Researcher: The target is the CRIM domain of Sin1, a subunit of target of rapamycin complex 2 in Schizosaccharomyces pombe.

Target sequence: TSALRALLEHKENSSQNGPLAENFATFSGHAESNALRLNIYFPSSESPSKPLFVELRKNVLVSEAIGYILLQYVNQQLVPPIEDEAQNPNYWNLRIVEDDGELDEDFPALDRVGPLSKFGFDAFALVKATPAQIKENQ

Starting minibinder sequence: MNEAEVRDQLSKLLVQQRLYQDALRTKRAKLAAYQGSGDRSSSMRRAIADYKALIAKTKRQLEKLARQIAETRVELVEAMARSARSSS

Backbone model:
Amino acid sequence: TSALRALLEHKENSSQNGPLAENFATFSGHAESNALRLNIYFPSSESPSKPLFVELRKNVLVSEAIGYILLQYVNQQLVPPIEDEAQNPNYWNLRIVEDDGELDEDFPALDRVGPLSKFGFDAFALVKATPAQIKENQ
Amino acid sequence: MNEAEVRDQLSKLLVQQRLYQDALRTKRAKLAAYQGSGDRSSSMRRAIADYKALIAKTKRQLEKLARQIAETRVELVEAMARSARSSS
Repeated sequence: TSALRALLEHKENSSQNGPLAENFATFSGHAESNALRLNIYFPSSESPSKPLFVELRKNVLVSEAIGYILLQYVNQQLVPPIEDEAQNPNYWNLRIVEDDGELDEDFPALDRVGPLSKFGFDAFALVKATPAQIKENQ
Repeated sequence: MNEAEVRDQLSKLLVQQRLYQDALRTKRAKLAAYQGSGDRSSSMRRAIADYKALIAKTKRQLEKLARQIAETRVELVEAMARSARSSS
């Protein structure tokens, strides 16, 4: 029963960590002394004022960071769960936030092809892309 | 914070300052265009008021940032002095 339970847990974890983990786990900065250390807010979550701490490689592009952040949302089982279709970085954007985690209306969604480090902020929000933005992000 | 950490913080604040200055410049240009359009509709009046409020908010952020930069420059001088004492 113990071996069967371990097998079932492994199968569940593999399913949950499939394409997101394969594509984005490599951008972790956990082992790097110069990592980007960020607080990420999730306005669409059930705890929009509570950030998630993430560590990213210093040189990541905004698009790569989005994928890694999405992976962390899924791995940490934040609520509500993200539907499989929306476990795609193109369905999301990063936004600059004010000191309290509210979206900063001075700035649009970040340019996805630029390095995240160039913005000089320690916090961002992962926000849902509109249908037009999803098409543009492809 | 040690000297390297303070220098890094100052660099980040200066980047933020440039970004808010660029945002302010863009919003002022947009406001001037709206005011020069000759459109006196209620929707245009609301857009003008909204942009004036956004500009005011951006200016307050720049004032806060200017204070943070000034404080961080003082901290840098102090960190450099501590570093010099440790190496002597």

The structures and binding effects we discuss, however plausible, are computed predictions rather than measurements.

Would a candidate with K to Y at position 12, Y to N at position 20 and K to G at position 27 outcompete the starting binder?

Modeller: No, it is predicted to lose badly. On the binder's first helix, K12 originally forms a salt bridge with target D122, Y20 hydrogen-bonds to target D104 and rests against F107 and F121, and K27 pairs with target D106. The candidate has no reliable placement, perhaps because both the ring at 20 and the charge at 27 are gone. The starting binder remains the template, the best design so far, on which we build.

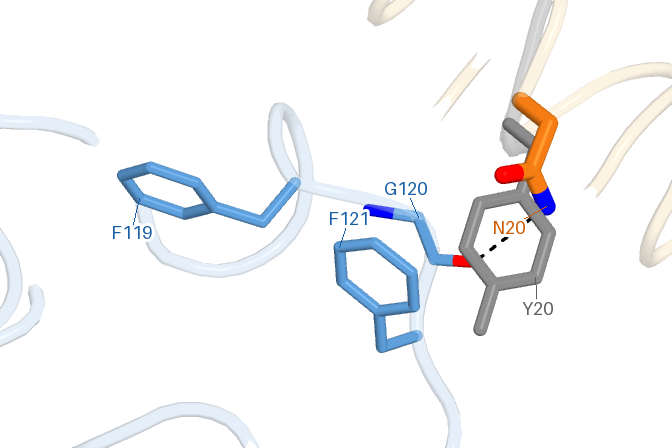
Y to N at position 20 near target F119, G120 and F121, with the old side chain gray, the new one orange and target residues blue. Throughout, dashed lines are the polar contacts of just the one model drawn; only those that persist from model to model count as bonds in the text.

Researcher: Would K to S at position 12, Q to M at position 16 and L to W at position 19 disrupt binding?

Modeller: Yes, predicted binding is severely disrupted. Binder Q16 hydrogen-bonds to the backbone of target G120, and binder L19 lies against target F107 and F119. Methionine cannot replace that bond and tryptophan may be too bulky, but there is no trustworthy new pose to check.

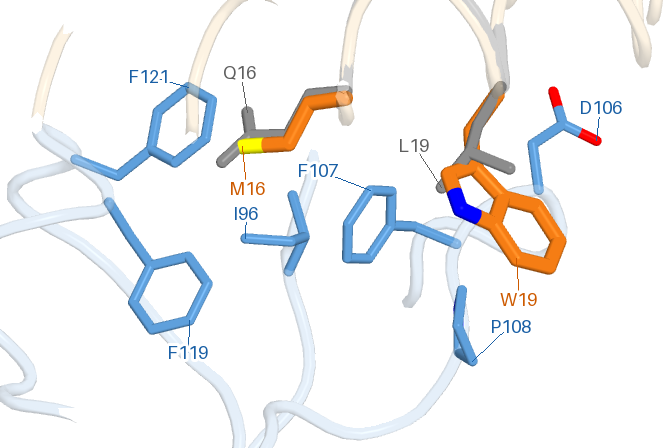
Q to M at position 16 and L to W at position 19, with target I96, F107, F119 and F121.

Researcher: Do K to Q at position 12, K to R at position 27 and Q to M at position 61 strengthen the binder's hold?

Modeller: No, modelled binding gets much weaker, and the placement is uncertain. Arginine keeps the charge that faces target D106, and Q61, on the binder's second helix, only grazes target E98, so the old contacts do not readily explain so large a loss.

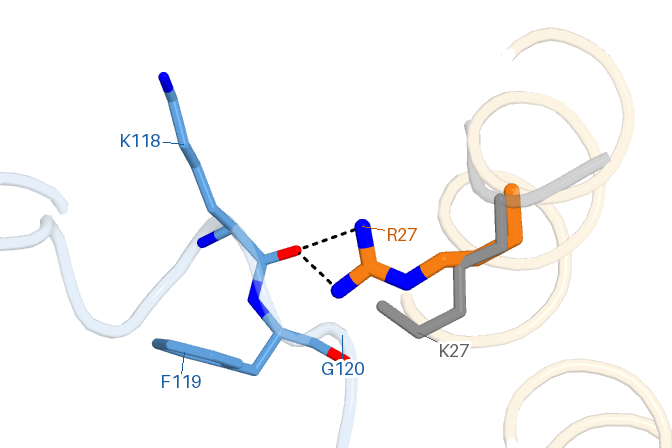
K to R at position 27, with target K118, F119 and G120.

Researcher: Explain what L to W at position 19, Y to V at position 20 and K to Y at position 57 do to binding.

Modeller: They greatly impair predicted binding, leaving no dependable pose. They reshape the binder surface that meets target F107, F119 and F121, and remove binder K57's salt bridge to target E98. Either could be responsible.

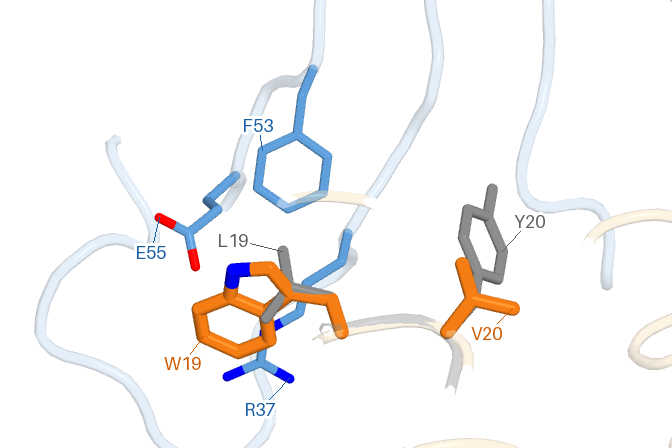
L to W at position 19 and Y to V at position 20, with target R37, F53 and E55.

Researcher: Would Q to R at position 9 with K to R at position 27 outcompete the template?

Modeller: Plausibly not; the predictions look evenly matched, so the template stays. Binder position 9 makes no lasting contact either way. Where binder K27 pairs with target D106, R27 also reaches E98 and D104. However, the binder shifts and its Y20 loses contact with target D104 and D106, which may cancel the gain.

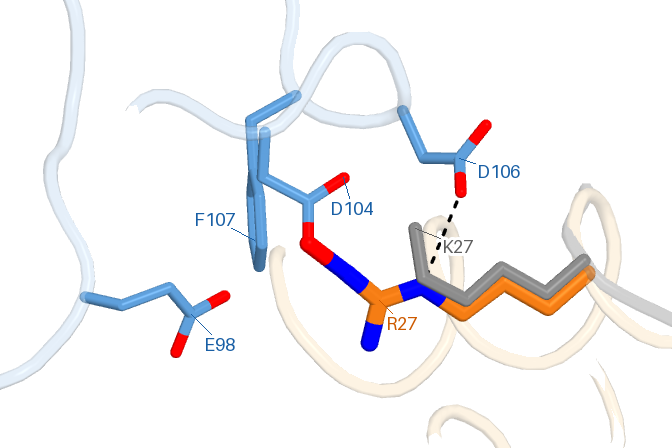
K to R at position 27, with target E98, D104, D106 and F107.

Researcher: Would K to Q at position 12 and V to D at position 15 disrupt binding?

Modeller: Yes, severely, in the prediction, and no clear pose emerges. Binder V15 sits against target F119. Burying a carboxylate against that ring is probably costly, because it sheds water without gaining a charged partner.

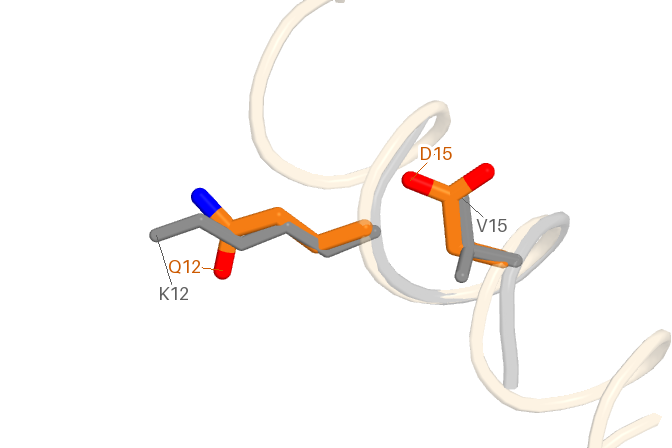
V to D at position 15 and K to Q at position 12, with no target residue close enough to draw.

Researcher: Do K to Q at position 12, V to T at position 15 and K to R at position 27 strengthen the hold?

Modeller: Yes, they strengthen predicted binding, and this candidate becomes the template. Binder Q12 trades lysine's salt bridge to target D122 for a hydrogen bond to the S117 backbone, lying along K118, F119 and G120. Binder T15, shaped much like valine, stays on target F119, while binder R27 pairs with target D104 as well as D106. The pose shifts: binder Q16 bonds to the target F119 backbone, and binder Y20 leaves target D104 and D106. Q12 and R27 also appear together in a much poorer candidate, so the benefit seems to depend on the combination.

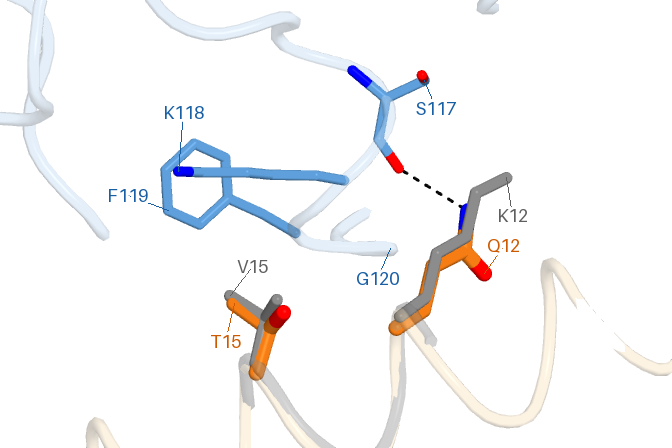
K to Q at position 12 and V to T at position 15, with target S117 through G120.

Researcher: Explain the effect of Q to K at position 12, T to V at position 26 and E to R at position 63.

Modeller: They impair modelled binding and are not kept. Binder K12 retains the bond to target S117 and contact with K118, but no longer covers F119 and G120. That is the likeliest cause, since binder position 26 touches target D106 either way and position 63 never steadily engages the target.

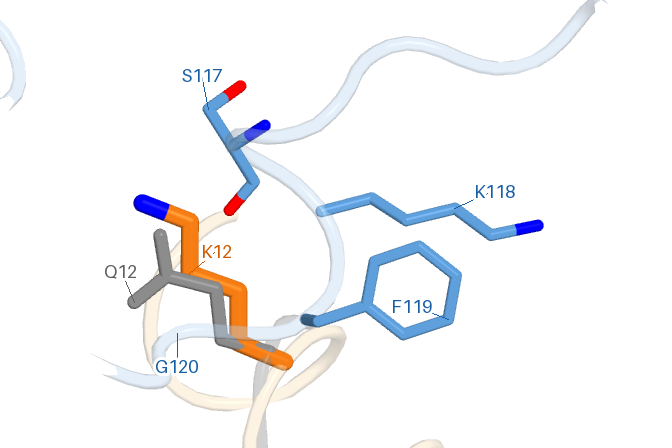
Q to K at position 12, with target S117 through G120.

Researcher: Would A to G at position 23 with Q to M at position 61 outcompete the template?

Modeller: Yes, plausibly, by a slight predicted margin, making this the new template. Binder A23 rests on target F107, whereas G23 only brushes D106 and F107. Binder Y51 now leans on target D106, and binder position 61 has no stable contact before or after. Removing a methyl group may make room, but the contacts do not settle the cause.

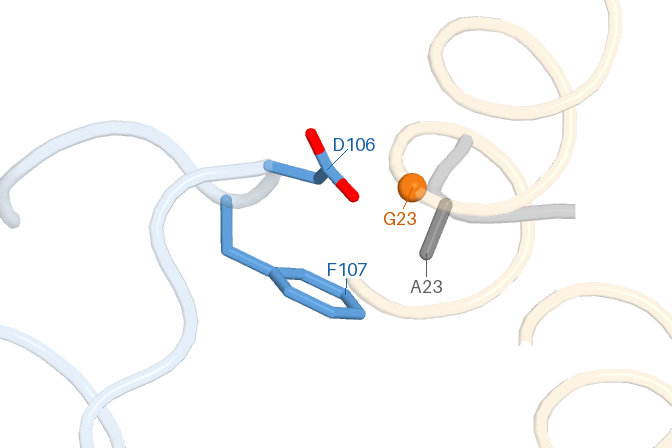
A to G at position 23, with target D106 and F107.

Researcher: Would Q to R at position 21, G to V at position 23 and M to T at position 44 disrupt binding?

Modeller: Yes, computed binding is badly disrupted, with no reliable pose. Of the original binder residues, only G23 even grazes the target, at D106 and F107. Branched valine may crowd that loop, though the other mutations could affect the binder's fold.

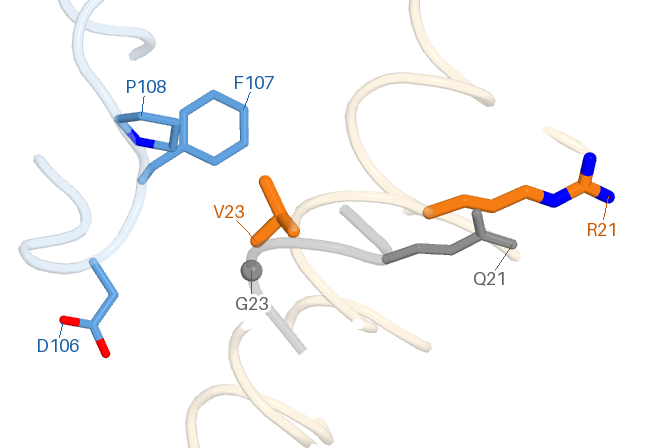
G to V at position 23 and Q to R at position 21, with target D106, F107 and P108.

Researcher: Do S to E at position 11, Q to R at position 16 and K to Q at position 57 tighten the hold?

Modeller: No, binding is expected to be far weaker. Binder R16 keeps glutamine's contacts with target F119 and F121 and adds a backbone bond to G120, although binder Q12 slips off target F119. Binder position 11 stays unengaged, and position 57 only skims target E98 either way. The contacts explain little; a less positive second helix beside acidic target residues may contribute.

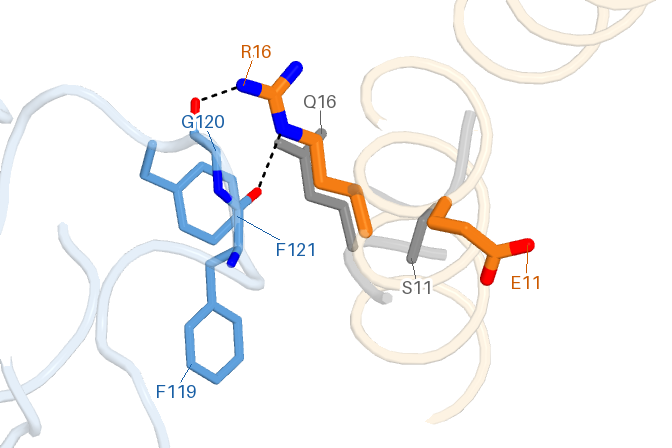
Q to R at position 16 and S to E at position 11, with target F119, G120 and F121.

Researcher: Explain what Q to E at position 12, G to V at position 23 and R to N at position 27 do.

Modeller: They sharply impair predicted binding, and the pose is unresolved. In the template, binder R27 forms salt bridges with target E98, D104 and D106. Short, neutral asparagine cannot do that, and possible crowding by binder V23 or the new charge at 12 may add to the loss.

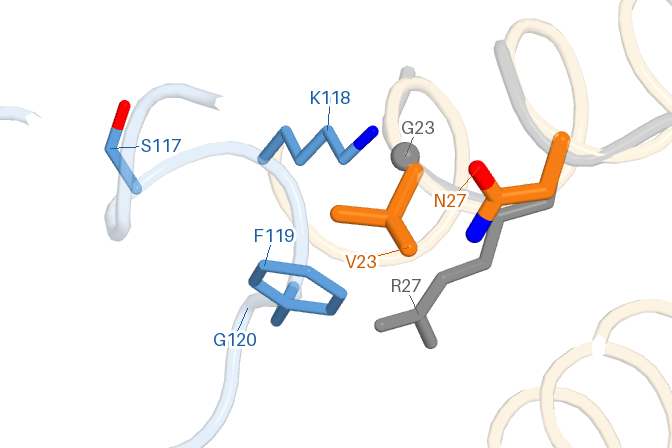
R to N at position 27 and G to V at position 23, with target S117 through G120.

Researcher: Would a candidate with T to I at position 15, Q to R at position 16 and G to A at position 23 beat the template?

Modeller: No, it is predicted to lose heavily, without a credible pose. The previous template tolerates alanine at 23, so suspicion falls on binder positions 15 and 16, where larger side chains may fit poorly against target F119 and F121.

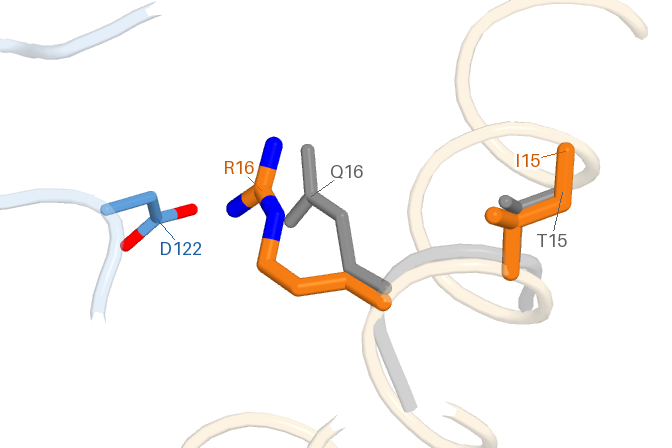
Q to R at position 16 and T to I at position 15, with target D122.

Researcher: Would L to I at position 19, T to H at position 26 and R to N at position 27 disrupt binding?

Modeller: Yes, modelled binding drops steeply, and new contacts cannot be assigned. Binder R27's salt bridges are removed again. Isoleucine may also fit worse than binder L19 against target I96, F107 and F121, and histidine is bulkier than binder T26, which adjoins target D106.

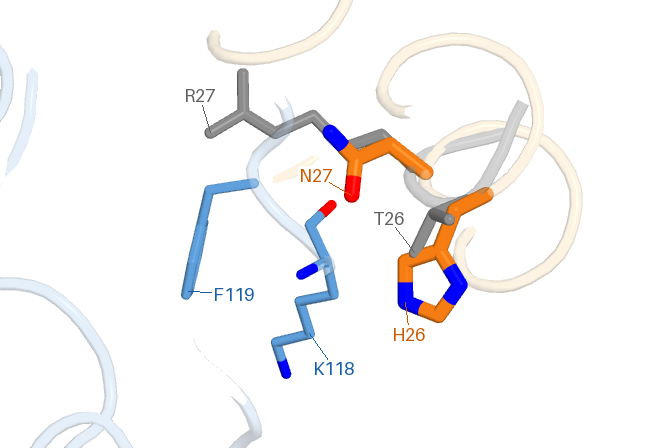
R to N at position 27 and T to H at position 26, with target K118 and F119.

Researcher: Do Q to Y at position 12, Q to V at position 16 and T to K at position 26 strengthen binding?

Modeller: No, predicted binding gets far weaker, with no settled pose. The binder's glutamines hydrogen-bond to the target backbone at S117 and F119. Losing those amides plausibly outweighs any attraction between binder K26 and target D106.

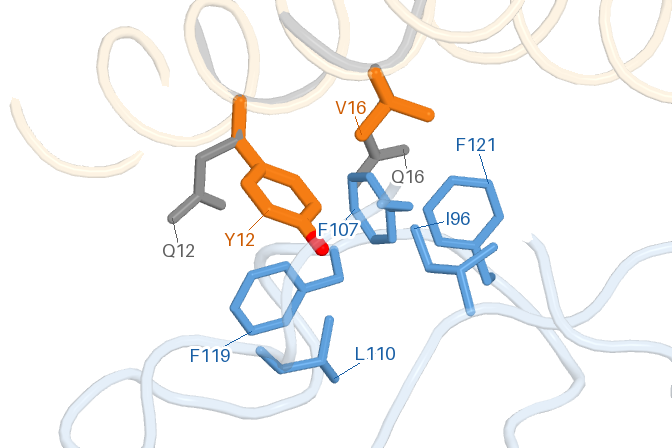
Q to Y at position 12 and Q to V at position 16, with target I96, F107, F119 and F121.

Researcher: Explain how Q to T at position 12, K to N at position 30 and L to H at position 54 affect binding.

Modeller: They impair it in the prediction. The shorter binder T12 loses the bond to target S117. Binder N30 offers target D106 a hydrogen bond in place of a salt bridge, while binder position 54 remains marginal. Target D106 also loses its salt bridge to binder R27 and its contacts with binder Y51, so both ends of the interface appear to loosen.

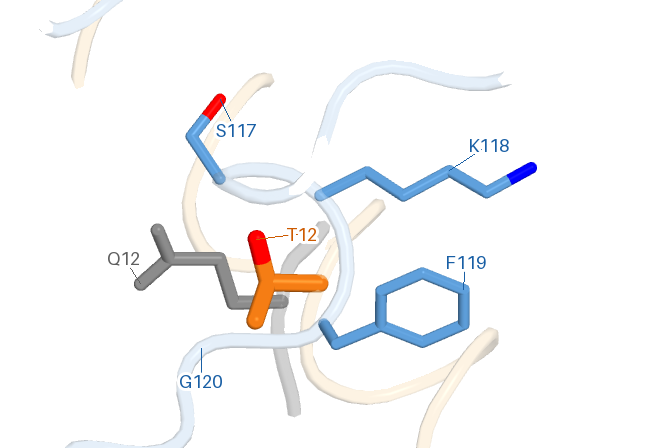
Q to T at position 12, with target S117 through G120.

Researcher: Would Q to S at position 12, Y to M at position 20 and K to H at position 57 outcompete the template?

Modeller: No, this candidate is expected to lose by a wide margin, and its placement is unclear. Binder S12 may be too short to reach target S117, and methionine lacks the ring that binder Y20 sets against target F107 and F121. Binder K57 only brushes target E98, though its charge could still matter.

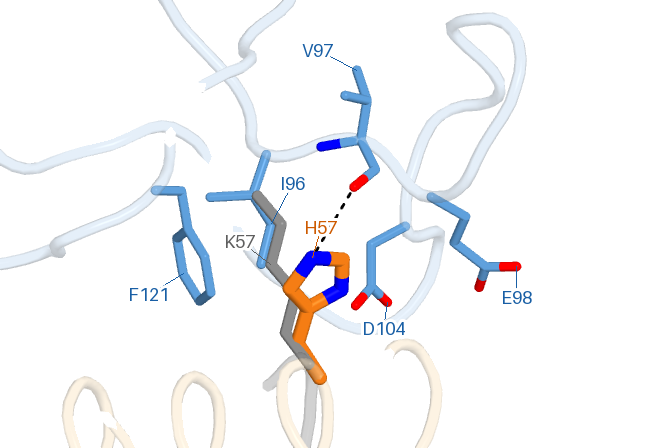
K to H at position 57, with target I96, E98, D104 and F121.

Researcher: Would D to N at position 22, T to V at position 26 and D to R at position 50 disrupt binding?

Modeller: No, they enhance predicted binding and give us a new template. Binder V26 touches target D106 as threonine does, and binder positions 22 and 50 have no persistent contact before or after. Direct contacts therefore leave the gain unexplained. A more positive binder may be better attracted to the target's acidic loop.

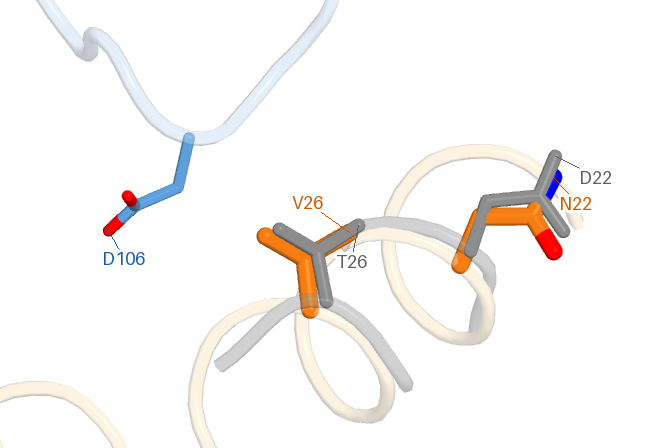
T to V at position 26 and D to N at position 22, with target D106.

Researcher: Do Q to K at position 12 and R to H at position 27 strengthen the hold?

Modeller: No, computed binding gets much weaker, so the template stands. Binder K12 touches only target G120, losing glutamine's contacts with S117, K118 and F119. Binder H27, probably neutral, hydrogen-bonds to target D104 and D106 but gives up arginine's salt bridges. Binder L19 also leaves target F121. Both mutations plausibly contribute.

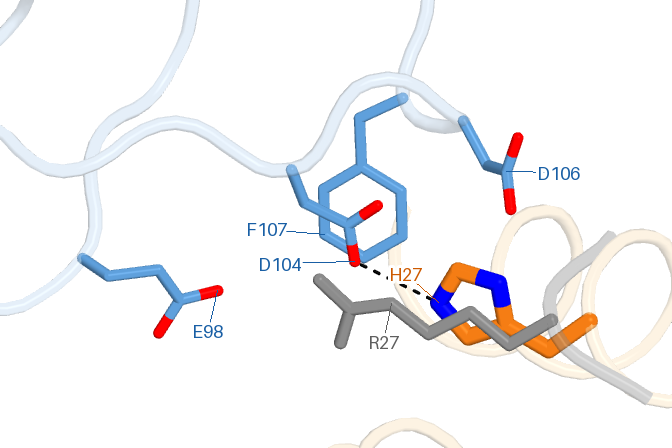
R to H at position 27, with target E98, D104, D106 and F107.

Researcher: Which design is best overall?

Modeller: The current template, whose changes from the start are Q12, T15, N22, G23, V26, R27, R50 and M61. It is predicted to bind far better than the starting binder, with moderate confidence in the modelled interface.

Final sequence: MNEAEVRDQLSQLLTQQRLYQNGLRVRRAKLAAYQGSGDRSSSMRRAIARYKALIAKTKRMLEKLARQIAETRVELVEAMARSARSSS

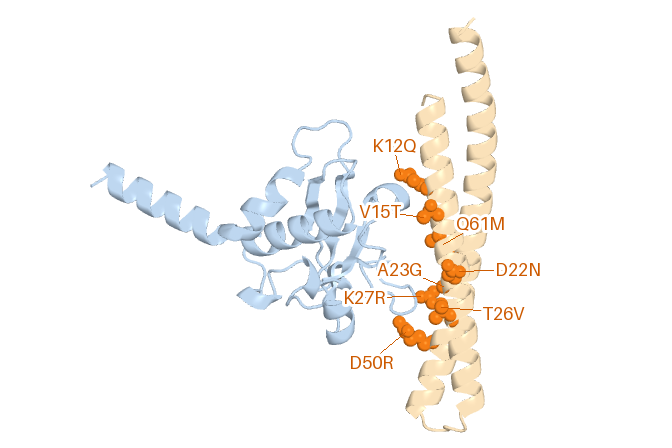
The whole final complex, with the target pale blue, the binder pale orange and side chains that differ from the start as orange spheres.

Researcher: What does this target want from a binder?

Modeller: The predictions favor a helix that matches several kinds of surface. Along the target backbone from S117 to G120, they favor glutamines at binder positions 12 and 16, whose neutral amides can reach in and hydrogen-bond. For the hydrophobic patch, they favor a compact, uncharged binder T15 on target F119, binder L19 on target I96, F107 and F121, and aromatic binder Y20 on target F107 and F121.

At the target's acidic loop, they favor positive charge. Binder R27 pairs with target E98, D104 and D106, binder K30 with target D106, and binder K57 with target E98 and D99. Binder V26 and Y51 also contact target D106. Binder position 23 seems best kept small, and removing nearby acidic binder residues may help.

The predictions disfavor binders with aspartate at 15, replacements for Q16, L19 or Y20, valine at 23, or loss of the positive charge at 27. Every candidate changes several residues together, so each of these preferences remains an inference.